A binder for the active-site face of a thioredoxin has to solve a mixed problem. The target, Thioredoxin-T from Drosophilinae, belongs to a family of small redox proteins that exchange disulfides through a Cys-Gly-Pro-Cys motif. Around that motif lie a broad tryptophan, a proline, a methionine and several aliphatic side chains, which call for greasy partners. Close by sit acidic residues, which call for positive charge or hydrogen bonds, and stretches of exposed backbone with polar groups of their own.

The starting point is an 86-residue helical minibinder. Mutations are tried in turn, each on the best sequence so far, which we call the parent sequence. No laboratory measurement supports any structure or binding call here; all of them are computed.

Target sequence: MVYPVRNKDDLDQQLILAEDKLVVIDFYADWCGPCKIIAPKLDELAHEYSDRVVVLKVNVDENEDITVEYNVNSMPTFVFIKGGNVLELFVGCNSDKLAKLMEKHAGVYTDEAADVKAVHIDGECIVDLTAESSESDNDNNNVNEVSAHDENAVLEH

Starting binder sequence: QLTKIRIAKEATEKFSKVPLEEFNSEIVLDILKSVFEKYNYKISSSDKDLIENMYVSYFFSKNIDINSEEFKDIKYLHYSAMKELQ

Structure prediction before any mutation:
């Protein structure tokens, strides 16, 4: 389940309670369409990794202090944290990239831990329809899955 | 620090008031210009994601699949606006 952070003290408490688990923070806003596009996938991943990952969300309109602290300038931004250390930032709504980053960091006990460092990764929200690639570049699921059955979608103002 | 987020919020709110039948390159340019000037913000090529996010938010608010053939004529209007604002 994606936990809505109430304020800075609440975030600090959640980071402590997470202990050794991966923490993923989704910085979002209610008016942000790309945030809504990726939200169902984040919910799915939060359920899938519930034993090893704590998934939080921070509304930037309600938590400007947290937003400034993490230098979030675009949305959605996903901050990956373990042991109080920022591992990575991912900006965008590409569901496949989010899922791959979740799998990567949730298994940090592997030899691949040496490749984990504070990096910034951008994820494109608009998929180019003019090219079909055998390697999933032509995957419309990122857009269609968000719009299909998300009752919190843009149907209401 | 919060300037880009506030720009995105205000532009998105202004776009949401535009009916689809009135949506064109001139109104996209006017809205972006108005908001960027309000915040004294000089747009650059590094702001492509900011503008795309606002644009995607508009189509989402109208229940439009931005990738559909039906709406491909309006899919990229923001690129023209970016060129004129730079």
């Amino acid at each position: 389940m994606v936990y809505p952070v109430r304020n800075k003290d609440d975030l600090d408490q959640q980071l402590i309670l997470a202990e050794d688990k991966l923490v993923v923070i989704d910085f979002y806003a209610d008016w942000c369409g790309p945030c809504k596009i990726i939200a169902p996938k984040l919910d799915e991943l939060a359920h899938e990794y519930s034993d090893r990952v704590v998934v939080l969300k921070v509304n930037v309109d309600e938590n400007e202090d947290i937003t400034v602290e993490y230098n979030v300038n675009s949305m959605p931004t996903f901050v990956f944290i373990k042991g109080g250390n920022v591992l990575e930032l991912f900006v965008g709504c590409n569901s496949d990239k989010l899922a791959k980053l979740m799998e990567k960091h949730a298994g940090v006990y592997t030899d691949e831990a040496a490749d984990v460092k504070a990096v910034h990764i951008d994820g494109e929200c608009i998929v180019d329809l003019t090219a079909e690639s055998s390697e999933s570049d032509n995957d419309n699921n990122n857009v269609n899955e968000v719009s299909a059955h998300d009752e919190n979608a843009v149907l209401e103002h | 620090q919060l300037t880009k987020i506030r720009i995105a919020k205000e532009a998105t709110e202004k776009f949401s008031k535009v009916p689809l039948e009135e949506f064109n390159s001139e109104i996209v340019l006017d809205i972006l210009k108005s908001v960027f000037e309000k915040y004294n913000y000089k747009i650059s090529s590094s702001d492509k994601d900011l503008i795309e996010n606002m644009y995607v938010s508009y189509f989402f608010s109208k229940n439009i699949d931005i990738n559909s053939e039906e709406f491909k004529d309006i899919k990229y209007l923001h690129y023209s606006a970016m060129k004129e604002l730079q």

We begin with I66L, in a binder loop. Our model estimates that I66L greatly diminishes binding, so the parent sequence is unchanged. I66 rests against the target's I126, while the L66 mutant gives no binding arrangement the model trusts. Leucine is just as greasy and about the same size, so the difference may lie in side-chain shape.

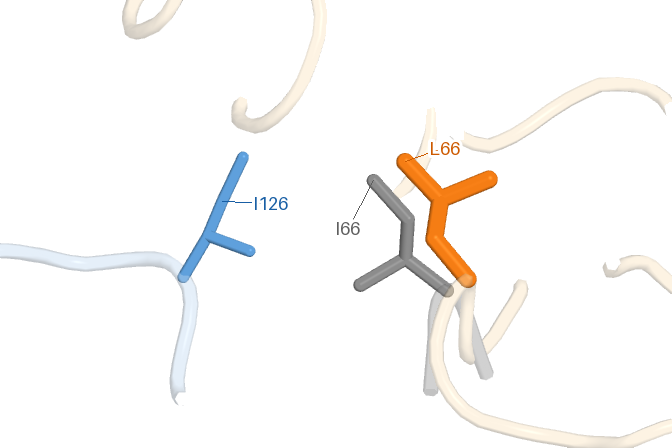
I66L in close-up, with the old side chain gray, the new one orange and the target's I126 blue, the mutant being laid onto the earlier pose. Throughout, dashed lines are the polar contacts of just the one model drawn; the text goes by what most predictions agree on, which may be fewer bonds.

Next come R6Y/D49P, on binder helices 1 and 3. The pair is evaluated for its effect on binding to the target, and the predicted call is favorable, a plain gain. R6 forms a salt bridge with the target's E64; Y6 replaces it with a hydrogen bond and packing against the same residue. D49 sits near the target's D122, so D49P removes a probable repulsion between like charges. The pose also shifts, and the two contributions can't be separated. Both mutations join the parent sequence.

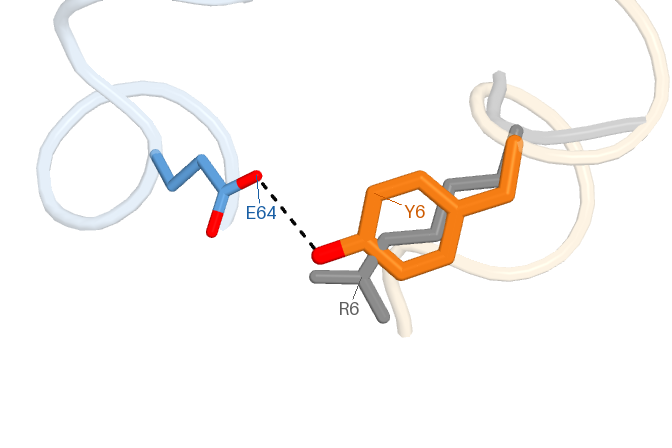
R6Y in close-up beside the target's E64, with the old binder laid onto the new pose.

Y55H/F60R changes two aromatic positions on helix 3. For the binder carrying Y55H/F60R, the predicted association with the target is strongly disfavored relative to the parent sequence, which stands. F60 packs on the target's G33, K36 and I37, whereas Y55 has no steady contact. The mutant's own pose can't be relied on. One inference is that arginine brings positive charge close to K36, though Y55H may also contribute.

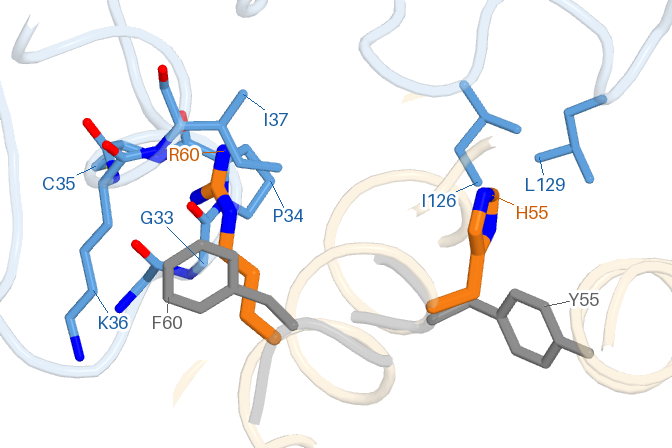
Y55H and F60R in close-up, laid onto the earlier pose, with the target's G33, K36 and I37 among the residues drawn.

K9A trims a lysine on helix 1. The K9A variant, modelled in complex with the target, is seemingly a much weaker binder, and it is set aside. K9 does two jobs in the parent: it lies against the target's W31 and forms a salt bridge with D61. Alanine has neither the length nor the charge to do the same, which probably accounts for the loss. The model finds no dependable pose for the mutant.

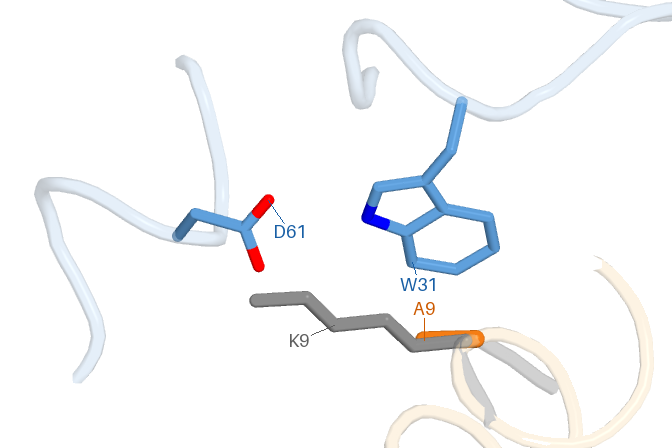
K9A in close-up, laid onto the earlier pose, with the target's W31 and D61.

I5V/I66Y touches helix 1 and the loop together. Honestly, the I5V/I66Y mutant looks like a big step backward in the predictions, and the parent sequence holds. I5 packs on the target's W31, N73 and M75, while I66 now only grazes L129. Valine is smaller than isoleucine and may fill the space around W31 less well. With no trustworthy pose and two mutations at once, the blame can't be assigned.

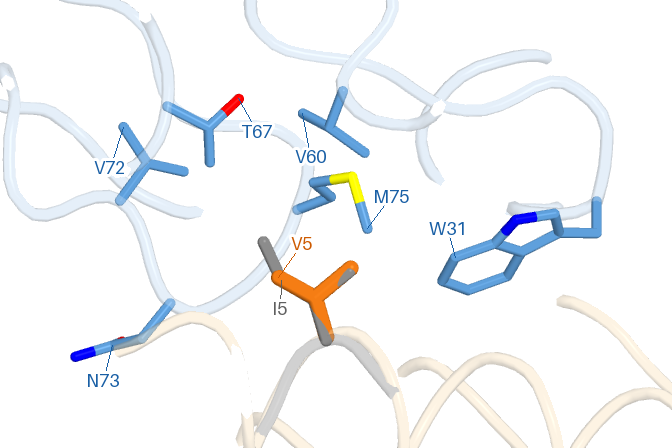
I5V in close-up, laid onto the earlier pose, with the target's W31, N73 and M75 among the residues drawn.

A8L enlarges a small residue on helix 1. With A8L introduced, the predicted affinity of the binder for the target holds steady, and the parent sequence is kept. A8 packs on the target's W31, and so does L8. The larger side chain evidently fits in the model, but it reaches no new partner, which may be why nothing is gained.

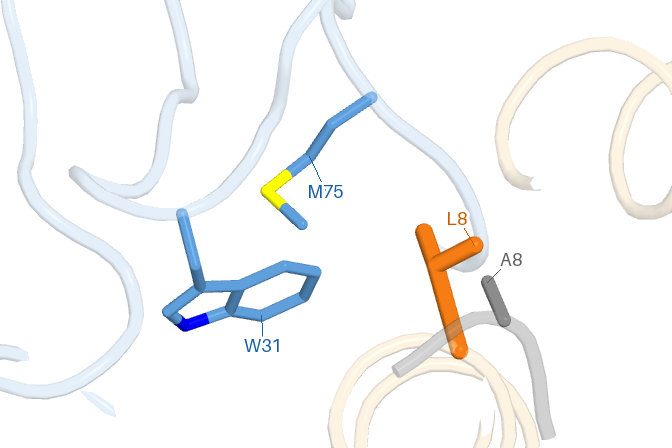
A8L in close-up, with the target's W31 and M75.

E52R reverses a charge on helix 3. Our model estimates that E52R greatly diminishes binding, so E52 stays. On paper the swap looks sensible: E52 lies near the target's E124, a like charge, and arginine should be attracted to it. Instead, the modelled binder shifts and R52 finds no steady partner. The contacts don't explain why the penalty is so large.

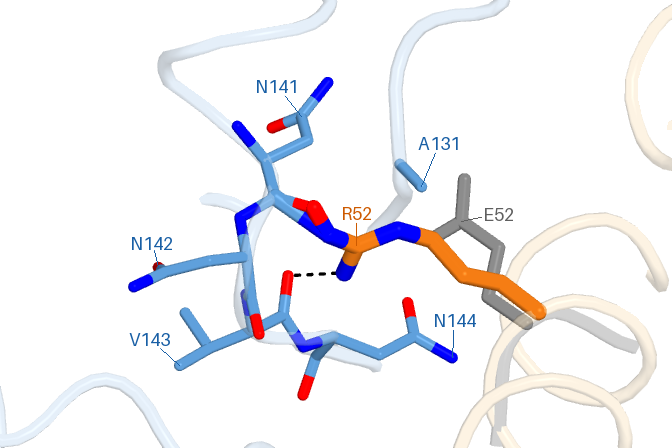
E52R in close-up, with the old binder laid onto the new pose and the target's A131, N141, N142, V143 and N144 drawn.

K9R/K75L combines a helix 1 mutation with one on helix 4. The pair is evaluated for its effect on binding to the target, and the predicted call is strongly unfavorable; neither mutation is carried forward. R9 keeps the positive charge that K9 offers D61, so lost charge can't be the explanation at that position. Arginine's bulkier end group may suit the spot beside W31 less well. K75 only brushes the target's D128 and L129, but its replacement could matter too, and the mutant's pose is unreliable.

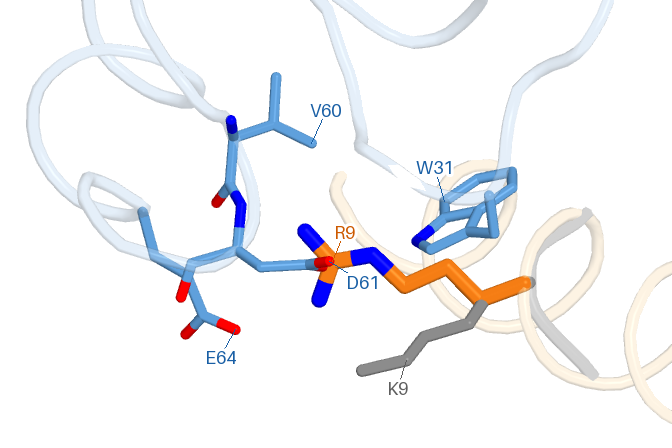
K9R in close-up, laid onto the earlier pose, with the target's W31, V60, D61 and E64.

K48G removes a whole side chain from helix 3. For the binder carrying K48G, the predicted association with the target is on par with the parent sequence, which remains in place. K48 has only a slight contact with the target's T130, and G48 has none. The pose moves a little, and E52 gains a hydrogen bond to the backbone of I126. So little contact is lost that a neutral result seems reasonable.

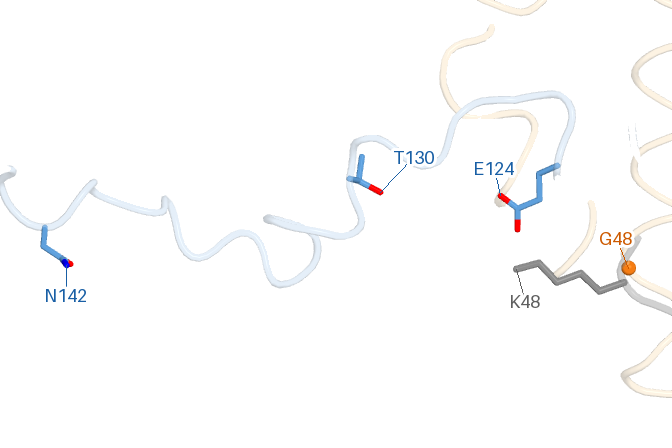
K48G in close-up, with the target's E124, T130 and N142.

K9Q/S57T alters one polar residue on helix 1 and another on helix 3. The K9Q/S57T variant, modelled in complex with the target, is seemingly a much weaker binder, and it goes no further. K9 pairs with D61 and packs on W31; S57 makes a hydrogen bond to the backbone of the target's G33. Glutamine is neutral, so it can't keep the salt bridge. Threonine keeps the hydroxyl but adds bulk, and its share of the loss is unknown because no credible pose emerges.

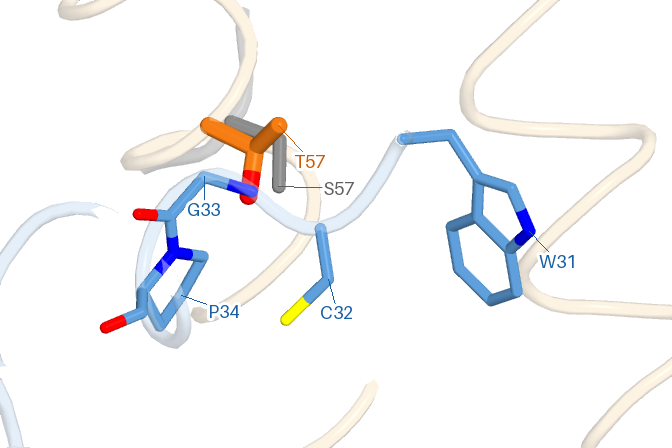
S57T in close-up, laid onto the earlier pose, with the target's W31, C32, G33 and P34.

L2M/T12E changes both ends of the helix 1 contact surface. Honestly, the L2M/T12E mutant looks like a big step backward by prediction, and the parent sequence survives. L2 packs on the target's E64, T67 and V68, and T12 on W31. Methionine is still greasy, so the more suspect change may be glutamate, which brings a charge to an aromatic surface. That is only a guess, since the mutations come together and the pose is uncertain.

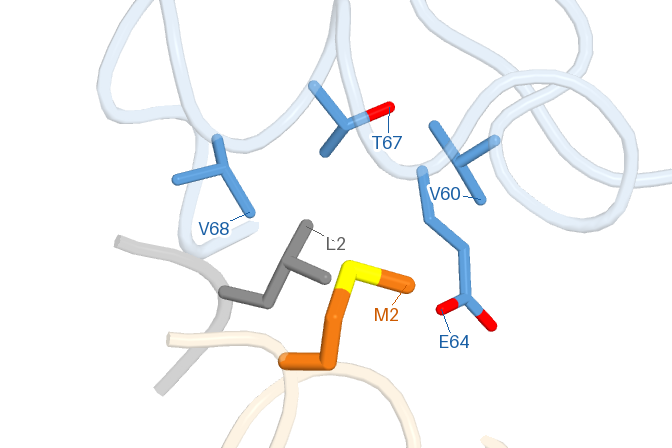
L2M in close-up, with the target's V60, E64, T67 and V68.

N53W puts a large aromatic on helix 3. With N53W introduced, the predicted affinity of the binder for the target falls sharply, so N53 is retained. N53 packs on the target's P34 and makes a hydrogen bond to the backbone of M75. Tryptophan is much larger and can't replace the asparagine's amide, a likely reason for the drop. No firm pose is available to show where W53 would go.

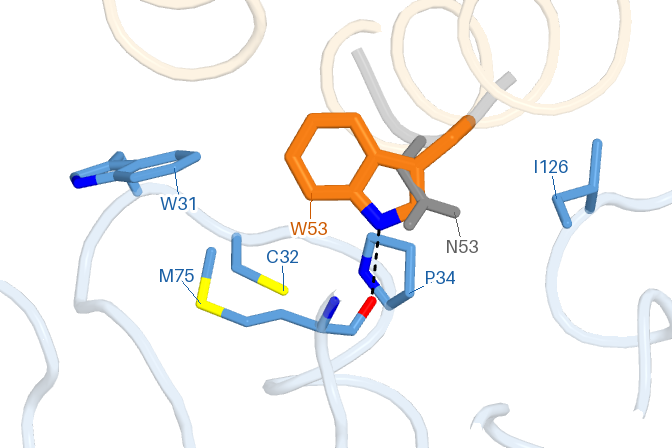
N53W in close-up, with the target's W31, C32, P34, M75 and I126.

Q1N shortens the first residue, in a loop. Our model estimates that Q1N does not change binding, and the parent sequence continues as it was. Q1 has only light contact with the target's V68, V72 and N73; N1 still grazes V72 and N73 after a shift in the pose. Both side chains carry an amide, and neither holds much of the target, which fits a neutral call.

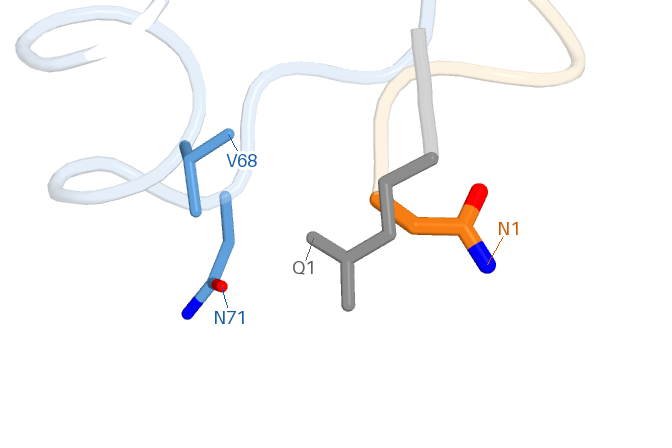
Q1N in close-up, with the target's V68 and N71.

Y6L/F60V replaces two aromatics with aliphatics, on helices 1 and 3. The pair is evaluated for its effect on binding to the target, and the predicted call is strongly unfavorable; both aromatics stay. Y6 makes its hydrogen bond to E64, and F60 covers G33, K36 and I37. Leucine can't hydrogen bond through its side chain, and valine has much less surface than phenylalanine. Either loss might suffice, but the pair doesn't tell us which, and the model has no secure pose.

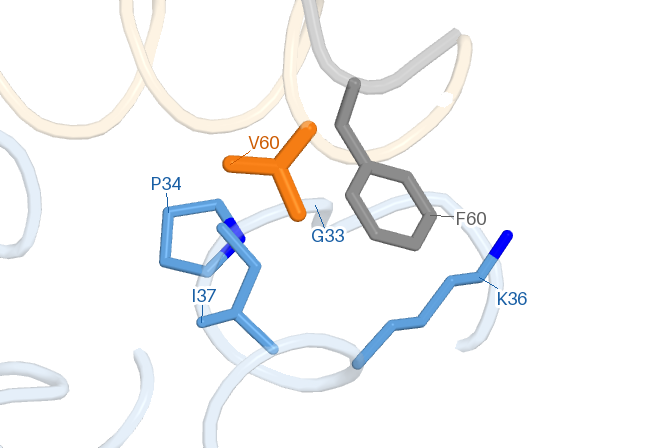
F60V in close-up, laid onto the earlier pose, with the target's G33, P34, K36 and I37.

S57V/K83R pairs a helix 3 mutation with one on helix 4. For the binder carrying S57V/K83R, the predicted association with the target is strongly disfavored relative to the parent sequence, which is kept. S57 supplies the hydrogen bond to the backbone of G33; K83 has no steady contact. Valine has no hydroxyl, so losing that bond is the likelier cause, although K83R isn't tested separately and the pose is doubtful.

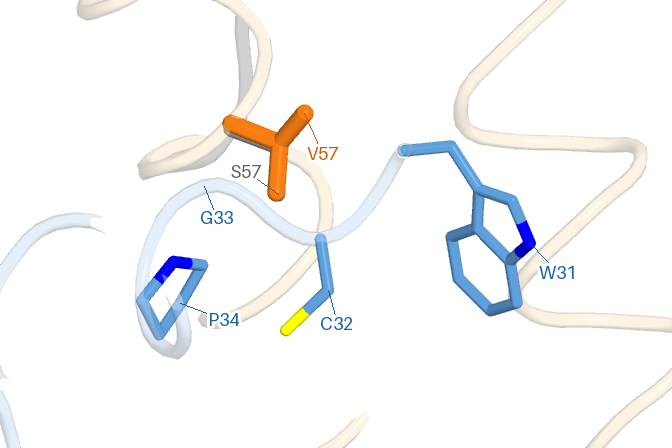
S57V in close-up, laid onto the earlier pose, with the target's W31, C32, G33 and P34.

H78F swaps one ring for another on helix 4. The H78F variant, modelled in complex with the target, is seemingly a stronger binder, by a plain margin, so F78 enters the parent sequence. H78 packs on the target's L129, yet F78 has no steady target contact. The pose shifts, and the gains appear elsewhere: P49 now packs on V91, while E52 packs on E124 and hydrogen bonds to the backbone of C125. The benefit may therefore be indirect, though the contacts don't show how F78 brings it about.

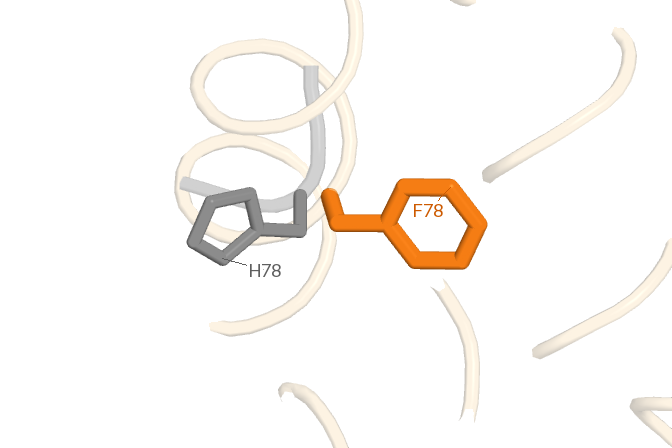
H78F in close-up, with the old binder laid onto the new pose and no target residue close enough to be drawn.

N53F/N67D pairs another aromatic on helix 3 with a new acid in the loop. Honestly, the N53F/N67D mutant looks like a big step backward in the model, and the parent sequence is unchanged. F53 does gain greasy contact, packing on the target's W31, C32, P34 and M75. But the hydrogen bond from N53 to the backbone of M75 is gone, and the pose shifts. I5 loses M75, P49 loses V91 and E52 loses E124. The new packing seems not to repay those losses. N67D touches nothing steadily, but its effect isn't isolated.

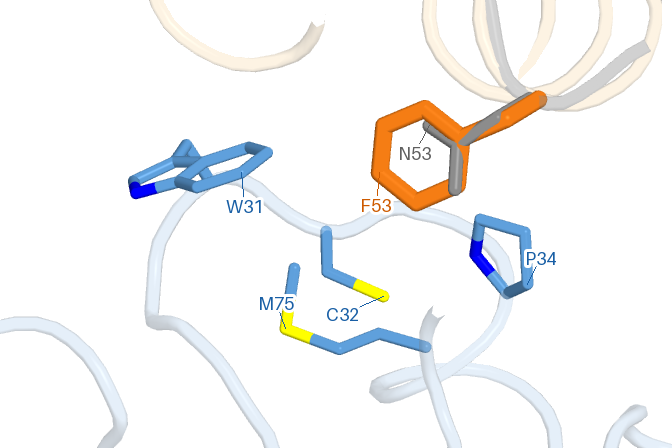
N53F in close-up, with the old binder laid onto the new pose and the target's W31, C32, P34 and M75.

Q1H/K9S changes the loop at the start of the binder and the lysine on helix 1. With Q1H/K9S introduced, the predicted affinity of the binder for the target falls sharply, and neither mutation is adopted. Q1 touches the target only lightly, while K9 has its packing on W31 and its salt bridge with D61. Serine is short and uncharged, so it can't maintain that pairing, the likelier source of the loss. Q1H can't be cleared, and the pose is not dependable.

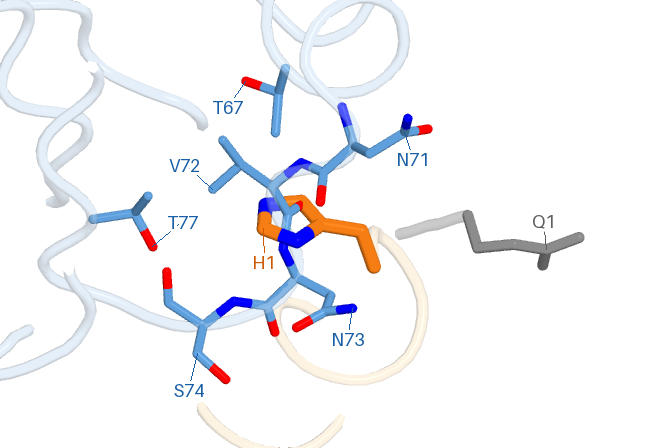
Q1H in close-up, laid onto the earlier pose, with the target's T67, N71, V72, N73, S74 and T77.

The best design overall is therefore the starting binder with R6Y, D49P and H78F, predicted to bind far better than the original.

Final binder sequence: QLTKIYIAKEATEKFSKVPLEEFNSEIVLDILKSVFEKYNYKISSSDKPLIENMYVSYFFSKNIDINSEEFKDIKYLFYSAMKELQ

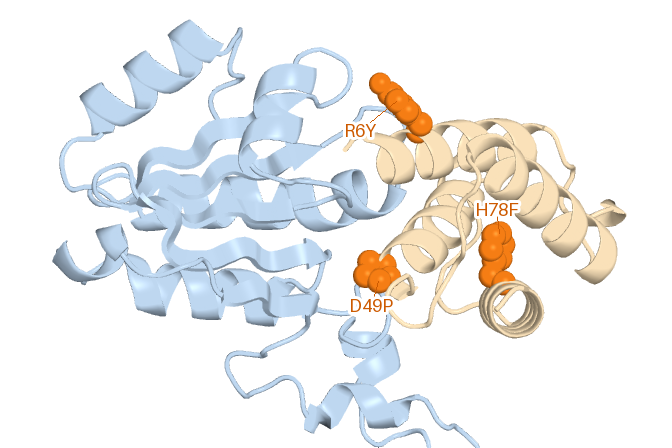
The whole final complex, with the target pale blue, the binder pale orange and the side chains that differ from the start shown as orange spheres.

What does this target want from a binder? On helix 1, the predictions favor a lysine at position 9, lying on W31 and pairing with D61. Alanine alone fails there, and arginine, glutamine and serine fail in combinations, so positive charge by itself doesn't seem to be enough. Greasy L2 and I5 belong to the same surface, though their replacements were only tested alongside other mutations. Position 8 accepts alanine or leucine. At position 6, tyrosine suits E64, with the caution that it arrived together with D49P.

On helix 3, the predictions favor small polar side chains that reach the target's backbone: N53 to M75 and S57 to G33. Large aromatics at 53 do badly, even when they gain packing. F60 appears to want a broad aromatic over G33, K36 and I37, although both of its replacements came with partners. E52 is best left as glutamate; arginine is heavily penalized despite the acidic neighbor. In the loop, I66 seems particular about shape, since even leucine is disfavored.

Positions 1 and 48 touch the target lightly, and single mutations there change little. H78F is a reminder that a residue without steady target contact can still improve the prediction, perhaps by altering how the binder sits. What the predictions advise against is trading a specific hydrogen bond or salt bridge for bulk, or judging a mutation by its charge alone.